The target is a peptidase A2 domain-containing protein from candidate division MSBL1, possibly a single domain of it.

Target sequence: MDYDKDYFSKKPAPFLEVEISDPKSIQTTSEDAILDSGSFISTIPPHIAEELPLTIRGNPIPIYGELKETVYVCLSFLEFSFYKRIALWKLPKGHAVIGRDILNELKVVLDGKNFNFEIIDC

Starting minibinder: QREEFRRLAEEAFQALMKAAEERGDRRQYRELSSLKDFVLEDMSGFSDEEIFDMIVAGIIRILSQ

Modelled complex:
């Protein structure tokens, strides 16, 4: 899978499209997500709450000193589906983040020299 | 009552997963297993009605693909 070569500041990053749904609904929407092992939790942009009925539940969590609401979602990409409680967080480009809560269940090979990556079936 | 619901749900998941395995449908098997683990092992804070809705929605999504 190729990196996104136009990502912020022209430093290519591993992106893929994810499908997002509330666990209680069959309605889905798509968003681009960055693979980010530096993030302890996955996130989706708050505008997704305008497109889907979301289960907002649990105590808000602090991210960089600001409390962020959490939601229960099903995140799907390739042949994987993950049911997780994640944060609503607006990033400058409006993308989602796949953090260690999901990445620790996968084997991912990042080939930064060739600007591609691979997610290996576990 | 919740334990009965949990047991019946687990039996239903195992039957669906067995059928997926017999068809060689690894994607469906994995997705059913992920949904099962979520709704049966992490039920704290959800009502039985919410858990039932999650099961129905999840199974529809998984079987419609």
């Amino acid at each position: 899978m190729d990196y996104d070569k136009d990502y912020f500041s022209k430093k290519p990053a591993p992106f893929l499209e994810v499908e997002i749904s509330d666990p209680k609904s069959i309605q889905t929407t798509s968003e681009d997500a960055i693979l980010d092992s530096g993030s302890f939790i996955s996130t989706i942009p708050p505008h997704i709450a305008e497109e889907l009925p979301l289960t907002i539940r649990g105590n808000p969590i602090p991210i960089y000193g600001e409390l962020k609401e959490t939601v229960y979602v099903c995140l799907s990409f390739l042949e994987f589906s993950f049911y997780k409680r994640i944060a609503l967080w607006k990033l400058p480009k409006g993308h989602a983040v796949i953090g260690r809560d999901i990445l620790n269940e996968l084997k991912v090979v990042l080939d930064g020299k060739n600007f591609n990556f691979e997610i290996i079936d576990c | 009552q919740r334990e009965e619901f949990r047991r019946l749900a687990e039996e239903a998941f195992q039957a669906l997963m067995k059928a997926a395995e017999e068809r060689g449908d690894r994607r469906q098997y994995r997705e059913l297993s992920s949904l099962k683990d979520f709704v049966l092992e992490d039920m704290s804070g959800f009502s039985d009605e919410e858990i039932f809705d999650m099961i129905v929605a999840g199974i529809i999504r998984i079987l419609s693909q």

All structures and binding changes come from a model's predictions for each variant, not from measurements.

## Step 1: F38H

Binder F38, in helix 2, packs against target P23, Y72 and Y83. The F38H variant is predicted to fall far short of the running best, here the starting design. It has no reliable pose, perhaps because a polar ring suits this largely nonpolar patch poorly.

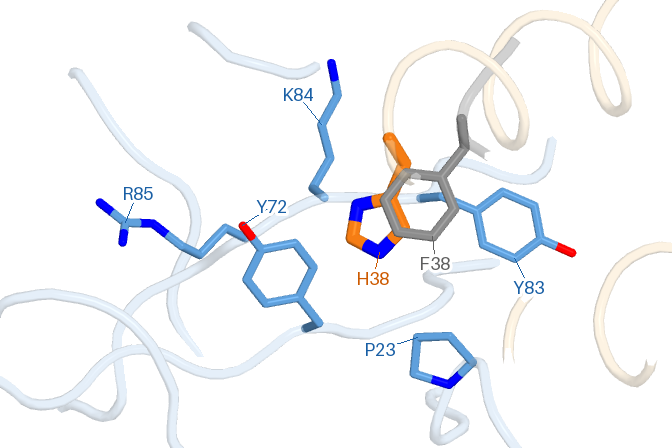
F38H near target P23, Y72 and Y83, with the old side chain gray, the new one orange and target residues blue. Only one of the repeated predictions is pictured each time, with dashes for its possible hydrogen bonds; the description keeps to bonds found in a majority of the models.

## Step 2: E50N

Binder E50, in helix 3, rests on target K24 and forms a salt bridge with target R57. With E50N, the modelled association seems to deteriorate sharply. The model cannot place the binder with confidence. Losing a negative charge beside two basic residues is a likely cause.

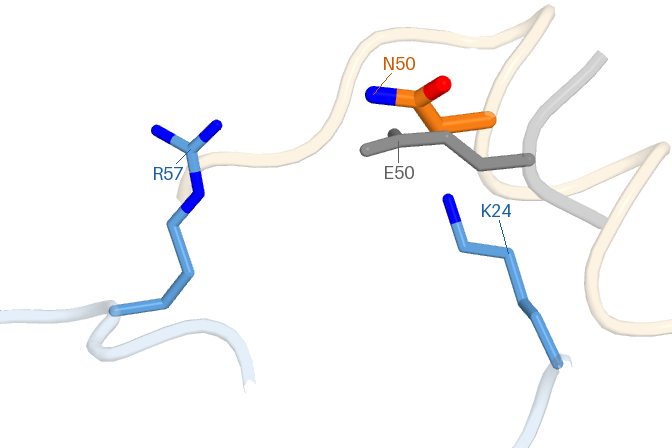
E50N near target K24 and R57.

## Step 3: L35K

Binder L35, in helix 2, lies against target Y83. For L35K against the running best, predicted binding gives a large advantage to the running best. No dependable pose emerges, suggesting that this contact needs a hydrophobic side chain.

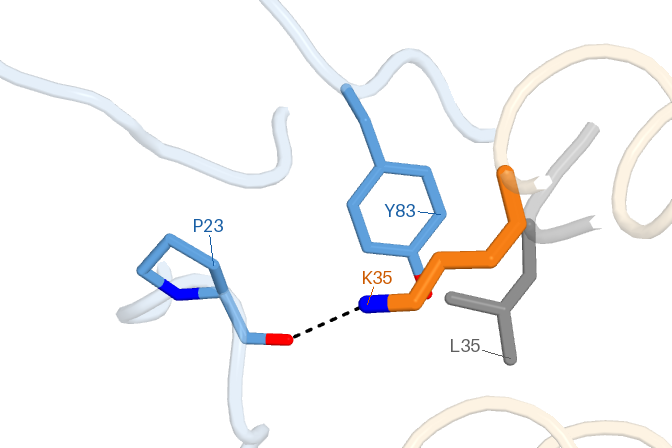
L35K near target P23 and Y83.

## Step 4: R27H and E31A

In helix 2, binder R27 grazes target E79, while binder E31 hydrogen-bonds to and packs against target S81. The variant with R27H and E31A is predicted to perform like the running best. H27 hydrogen-bonds to target E79 and D121 and contacts F80, while A31 only brushes target S81 and Y83. The swaps may be neutral or may offset each other, and neither is kept.

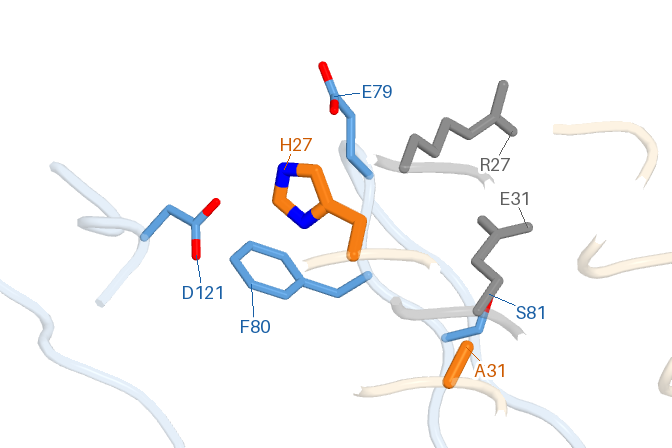
R27H and E31A near target E79, F80, S81 and D121.

## Step 5: A57D

Binder A57, in helix 3, sits against target K24 and S25. With A57D, the predicted association seems to deteriorate severely. The pose becomes uncertain. Despite the nearby lysine, a larger, charged side chain probably does not fit this close contact.

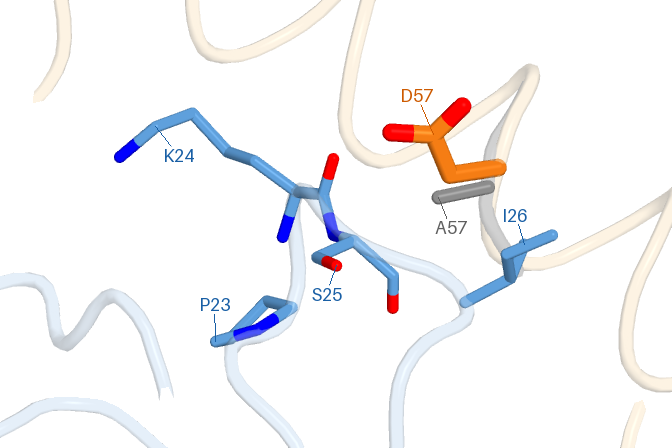
A57D near target K24 and S25, with the variant laid onto the earlier pose.

## Step 6: F38M

Binder F38 contacts target P23, Y72 and Y83. Between F38M and the running best, computed binding strongly favors the variant, which becomes the running best. M38 keeps all three contacts and adds target K84. Binder S34 gains a hydrogen bond to the target's Y83 backbone and binder R26 a salt bridge to target D121, although helix 3 loses some packing. Flexible, nonpolar methionine may fit the patch better than a rigid ring.

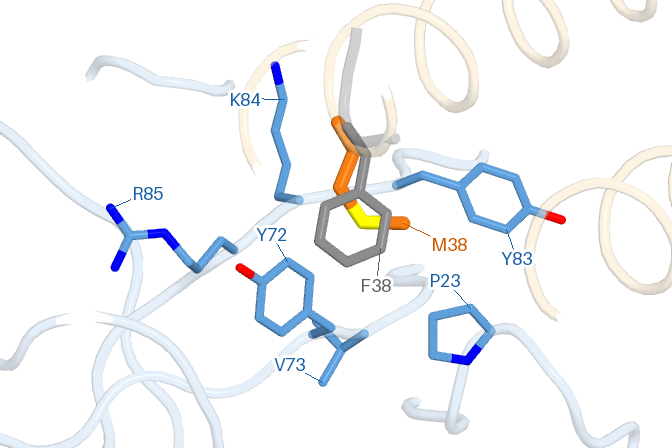
F38M near target P23, Y72, Y83 and K84, with the old binder laid onto the new pose.

## Step 7: R61E

Binder R61, in helix 3, hydrogen-bonds to target S21 and the S25 backbone, and rests on target C74. R61E is predicted to underperform the running best by a wide margin. E61 makes only glancing contact with target Y83. Glutamate probably lacks the reach and the hydrogen-bond donors this site needs.

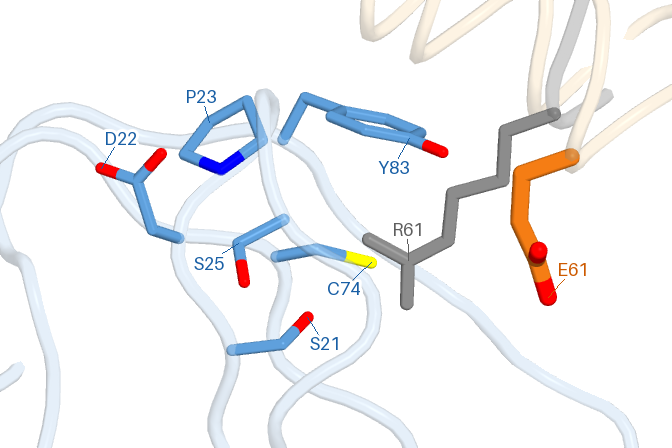
R61E near target S21, S25, C74 and Y83.

## Step 8: D42N

Binder D42, in helix 2, packs against target Y72 and forms a salt bridge with target R85. With D42N, the modelled association seems to weaken. N42 keeps the packing and hydrogen-bonds to Y72, but this apparently does not make up for the lost charge pairing.

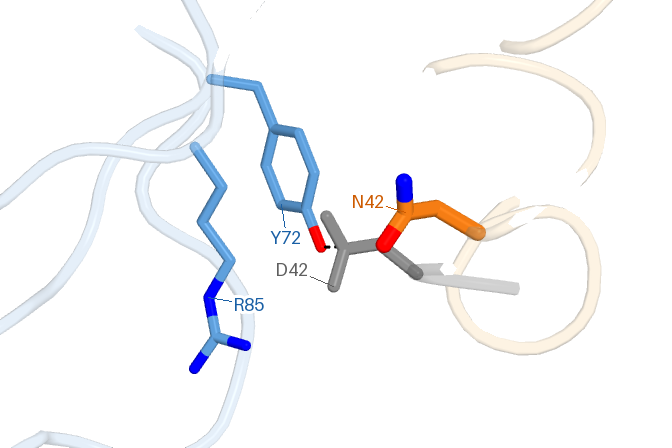
D42N near target Y72 and R85.

## Step 9: R30K and G45E

In helix 2, binder R30 contacts target F80 and forms a salt bridge with target D121, while binder G45 skims target R57. For R30K with G45E, the advantage in predicted binding goes to the variant, and both swaps are carried forward. K30 pairs with target E105 instead. E45 lies against target Y72 and forms hydrogen bonds involving target R57 and the G58 backbone. Either the new charge pairing or the added contact at position 45 could account for the gain.

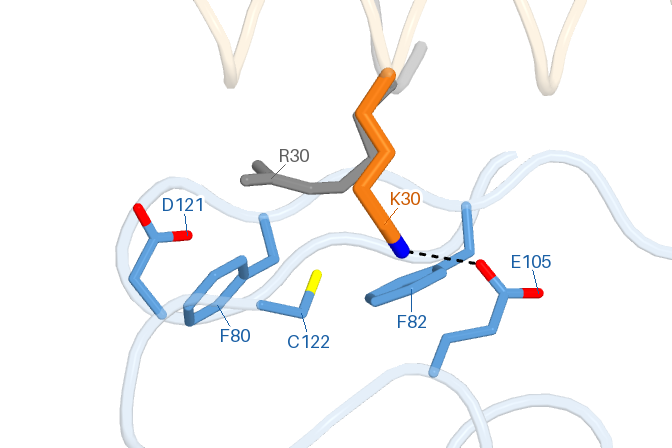
R30K near target F80, E105 and D121.

## Step 10: A57G

Binder A57 packs against target K24 and S25. A57G is predicted to underperform the running best. G57 makes no lasting contact with the target. Alanine's methyl group probably fills a small space, and glycine may also loosen the helix.

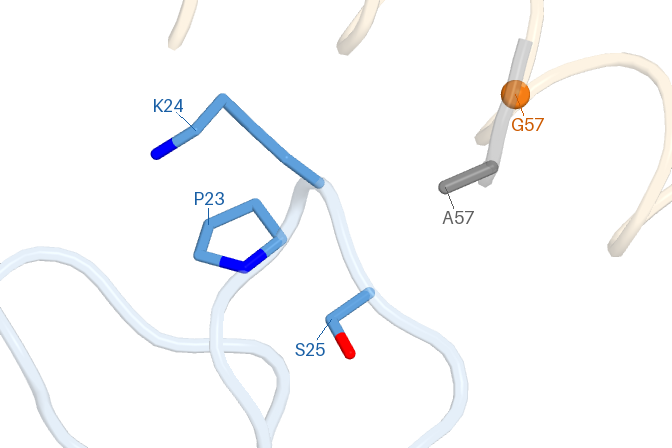
A57G near target K24 and S25.

## Step 11: E31R and M38H

Binder E31 contacts target S81 and hydrogen-bonds to its backbone, while binder M38 lies against target P23, Y72, Y83 and K84. With E31R and M38H, the computed association seems to deteriorate. R31 hydrogen-bonds to the target's L78 backbone. H38 hydrogen-bonds to target Y72 but loses P23 and K84. Step 1 makes the histidine a suspect, though the two effects are not separated here.

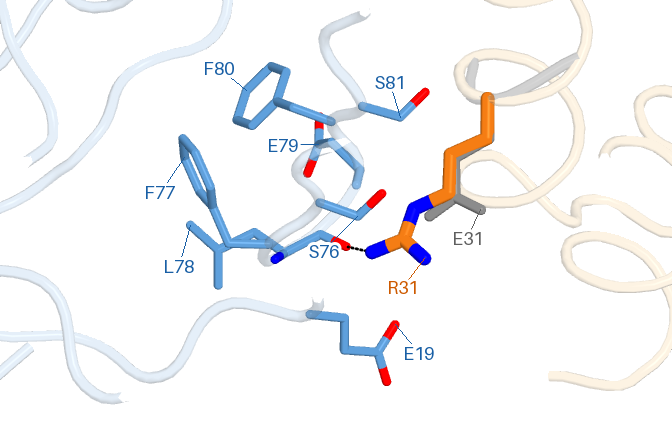
E31R near target L78 and S81, with the old binder laid onto the new pose.

## Step 12: F46S and I62P

Binder F46, in the loop before helix 3, rests on target R57 and Y72, and binder I62, in helix 3, grazes target Y83. Against F46S with I62P, the running best holds a large advantage in predicted binding. S46 hydrogen-bonds to R57 but gives up the aromatic packing, and P62 has no stable target contact. Lost packing, a helix disrupted by proline, or both may be responsible.

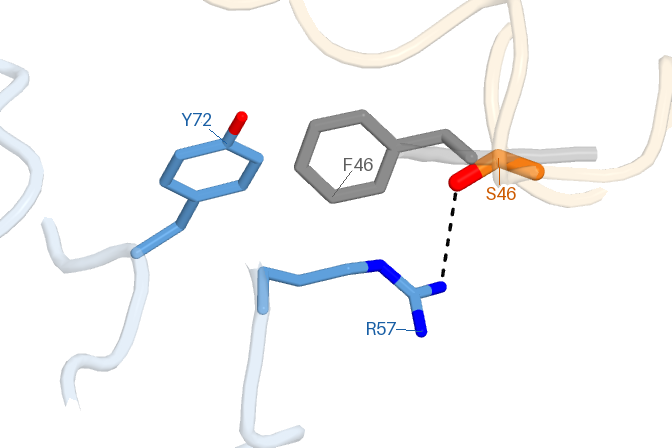
F46S near target R57 and Y72.

## Step 13: Q65N

Binder Q65, the last residue, lightly touches target S81. Q65N is predicted to match the running best and is not kept. The shorter N65 makes no consistent contact, which suggests that the terminus contributes little.

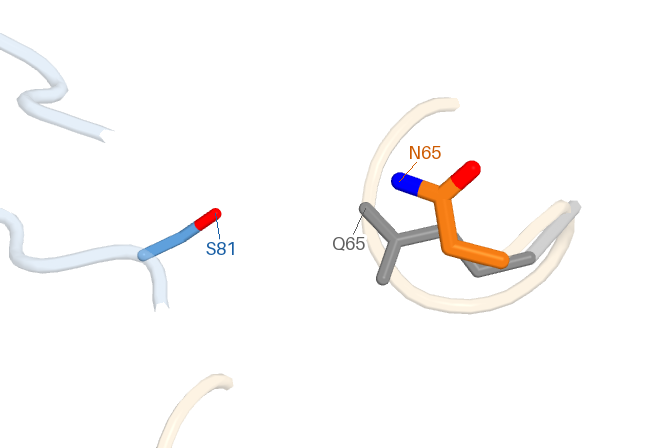
Q65N near target S81.

## Step 14: M38R

Binder M38 packs against target P23, Y72, Y83 and K84. With M38R, the modelled association seems to decline steeply. R38 retains only Y83 and hydrogen-bonds to its backbone, while binder D42 and E45 lose interactions with target Y72. A positive charge probably suits neither the nonpolar patch nor the neighboring target K84 and R85.

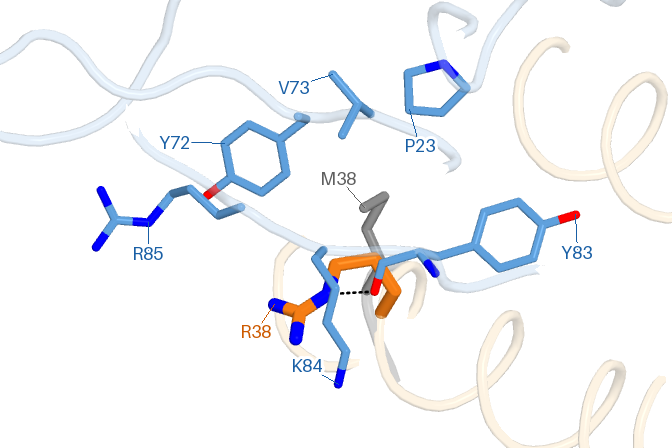
M38R near target P23, Y72, Y83, K84 and R85.

## Step 15: I62W

Binder I62 makes marginal contact with target Y83. Predicted binding for I62W against the running best is a tie, and the swap is not kept. W62 finds no steady partner on the target, so its extra bulk apparently goes unused.

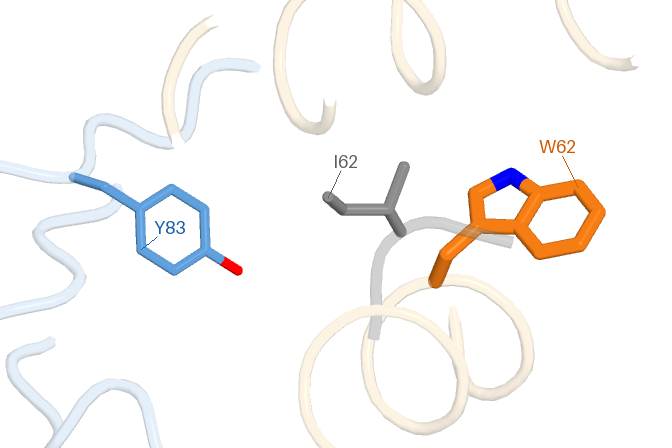
I62W near target Y83.

## Step 16: M38F and M54D

Binder M38 contacts target P23, Y72, Y83 and K84, and binder M54, in helix 3, contacts target P23 and K24. The variant with M38F and M54D is predicted to fall far below the running best. It yields no trustworthy pose. M38F undoes the swap favored in step 6, but the starting design did dock with phenylalanine, so placing aspartate against P23 may add to the loss.

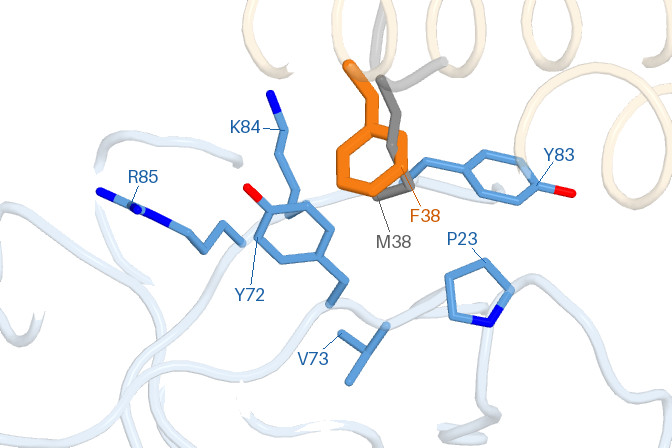
M38F near target P23, Y72, Y83 and K84.

## Step 17: E31A

Binder E31 lies against target S81 and hydrogen-bonds to its backbone. With E31A, the predicted association seems to improve, and the variant becomes the running best. A31 only brushes target S81 and Y83, but binder R27 and K30 now pack against target F80, and R27 hydrogen-bonds to the target's L78 backbone. Removing a carboxylate near target E79 may let this end of helix 2 settle closer. The tie in step 4 involved R27H as well, on a different background.

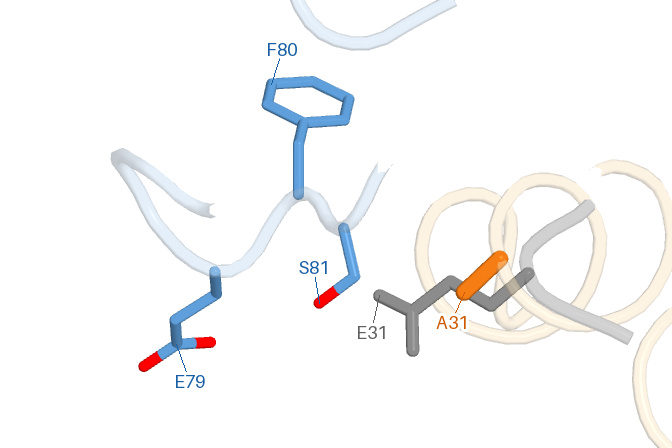
E31A near target E79, F80 and S81.

## Step 18: E50H

Binder E50 contacts target K24 and forms a salt bridge with target R57. For E50H against the running best, computed binding favors the running best. H50 packs against target K24 and I56, but the salt bridge is gone. As in step 2, the negative charge appears to matter.

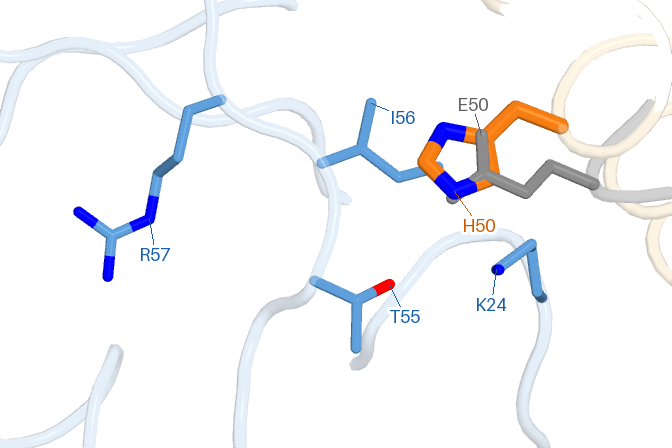
E50H near target K24, I56 and R57.

## Step 19: R27V

Binder R27 hydrogen-bonds to the target's L78 backbone, packs against target E79, F80 and D121, and forms a salt bridge with D121. R27V is predicted to perform like the running best and is not kept. V27 touches only E79. The contacts do not explain why losing so much costs so little.

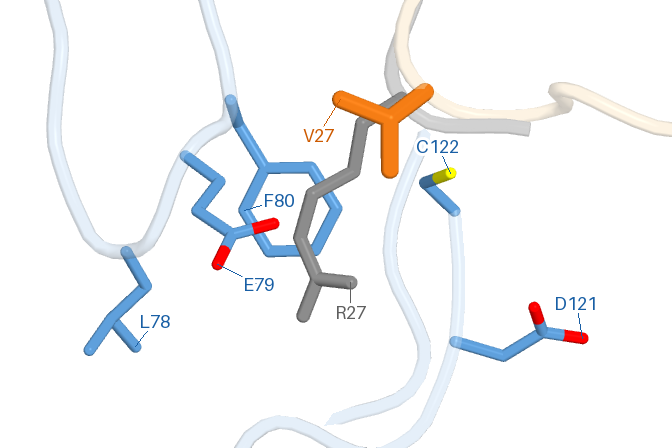
R27V near target L78, E79, F80 and D121.

## The final design

The best design overall carries R30K, E31A, M38 in place of F38, and G45E. It has a confidently modelled interface and is predicted to bind far better than the starting design.

Final sequence: QREEFRRLAEEAFQALMKAAEERGDRRQYKALSSLKDMVLEDMSEFSDEEIFDMIVAGIIRILSQ

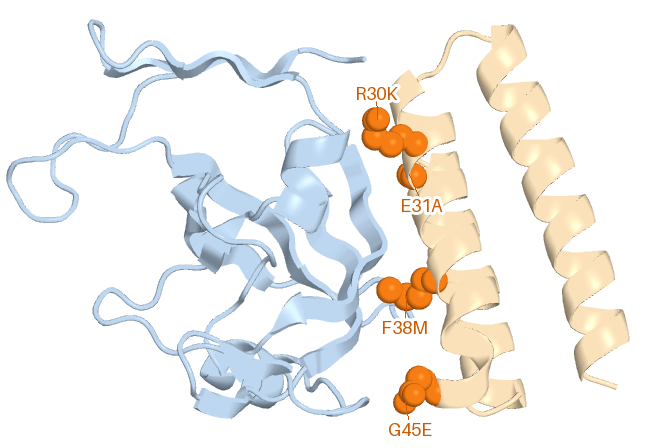
The final complex, with the target pale blue, the binder pale orange and the side chains that differ from the start as orange spheres.

## What the predictions favor

The predictions favor nonpolar packing on target P23, Y72 and Y83. Methionine is the best residue tried at binder position 38, ahead of phenylalanine, while histidine and arginine fare poorly. Leucine is preferred to lysine at binder position 35. Binder F46 and M54 border the same patch and seem worth keeping, though each was changed only alongside another swap.

Around this core, the predictions favor acidic side chains at binder positions 50 and 42, near the target's basic K24, R57 and R85. They also favor arginine at binder position 61, donating hydrogen bonds to target S21 and S25, and alanine at positions 57 and 31. Binder K30 and E45 are supported only as a pair. Binder positions 27, 62 and 65 tolerate the single swaps tried there, without a predicted gain.

The changes to avoid are putting charge into the nonpolar patch, neutralizing binder D42 or E50, reversing the charge of binder R61, and replacing binder A57 with aspartate or glycine.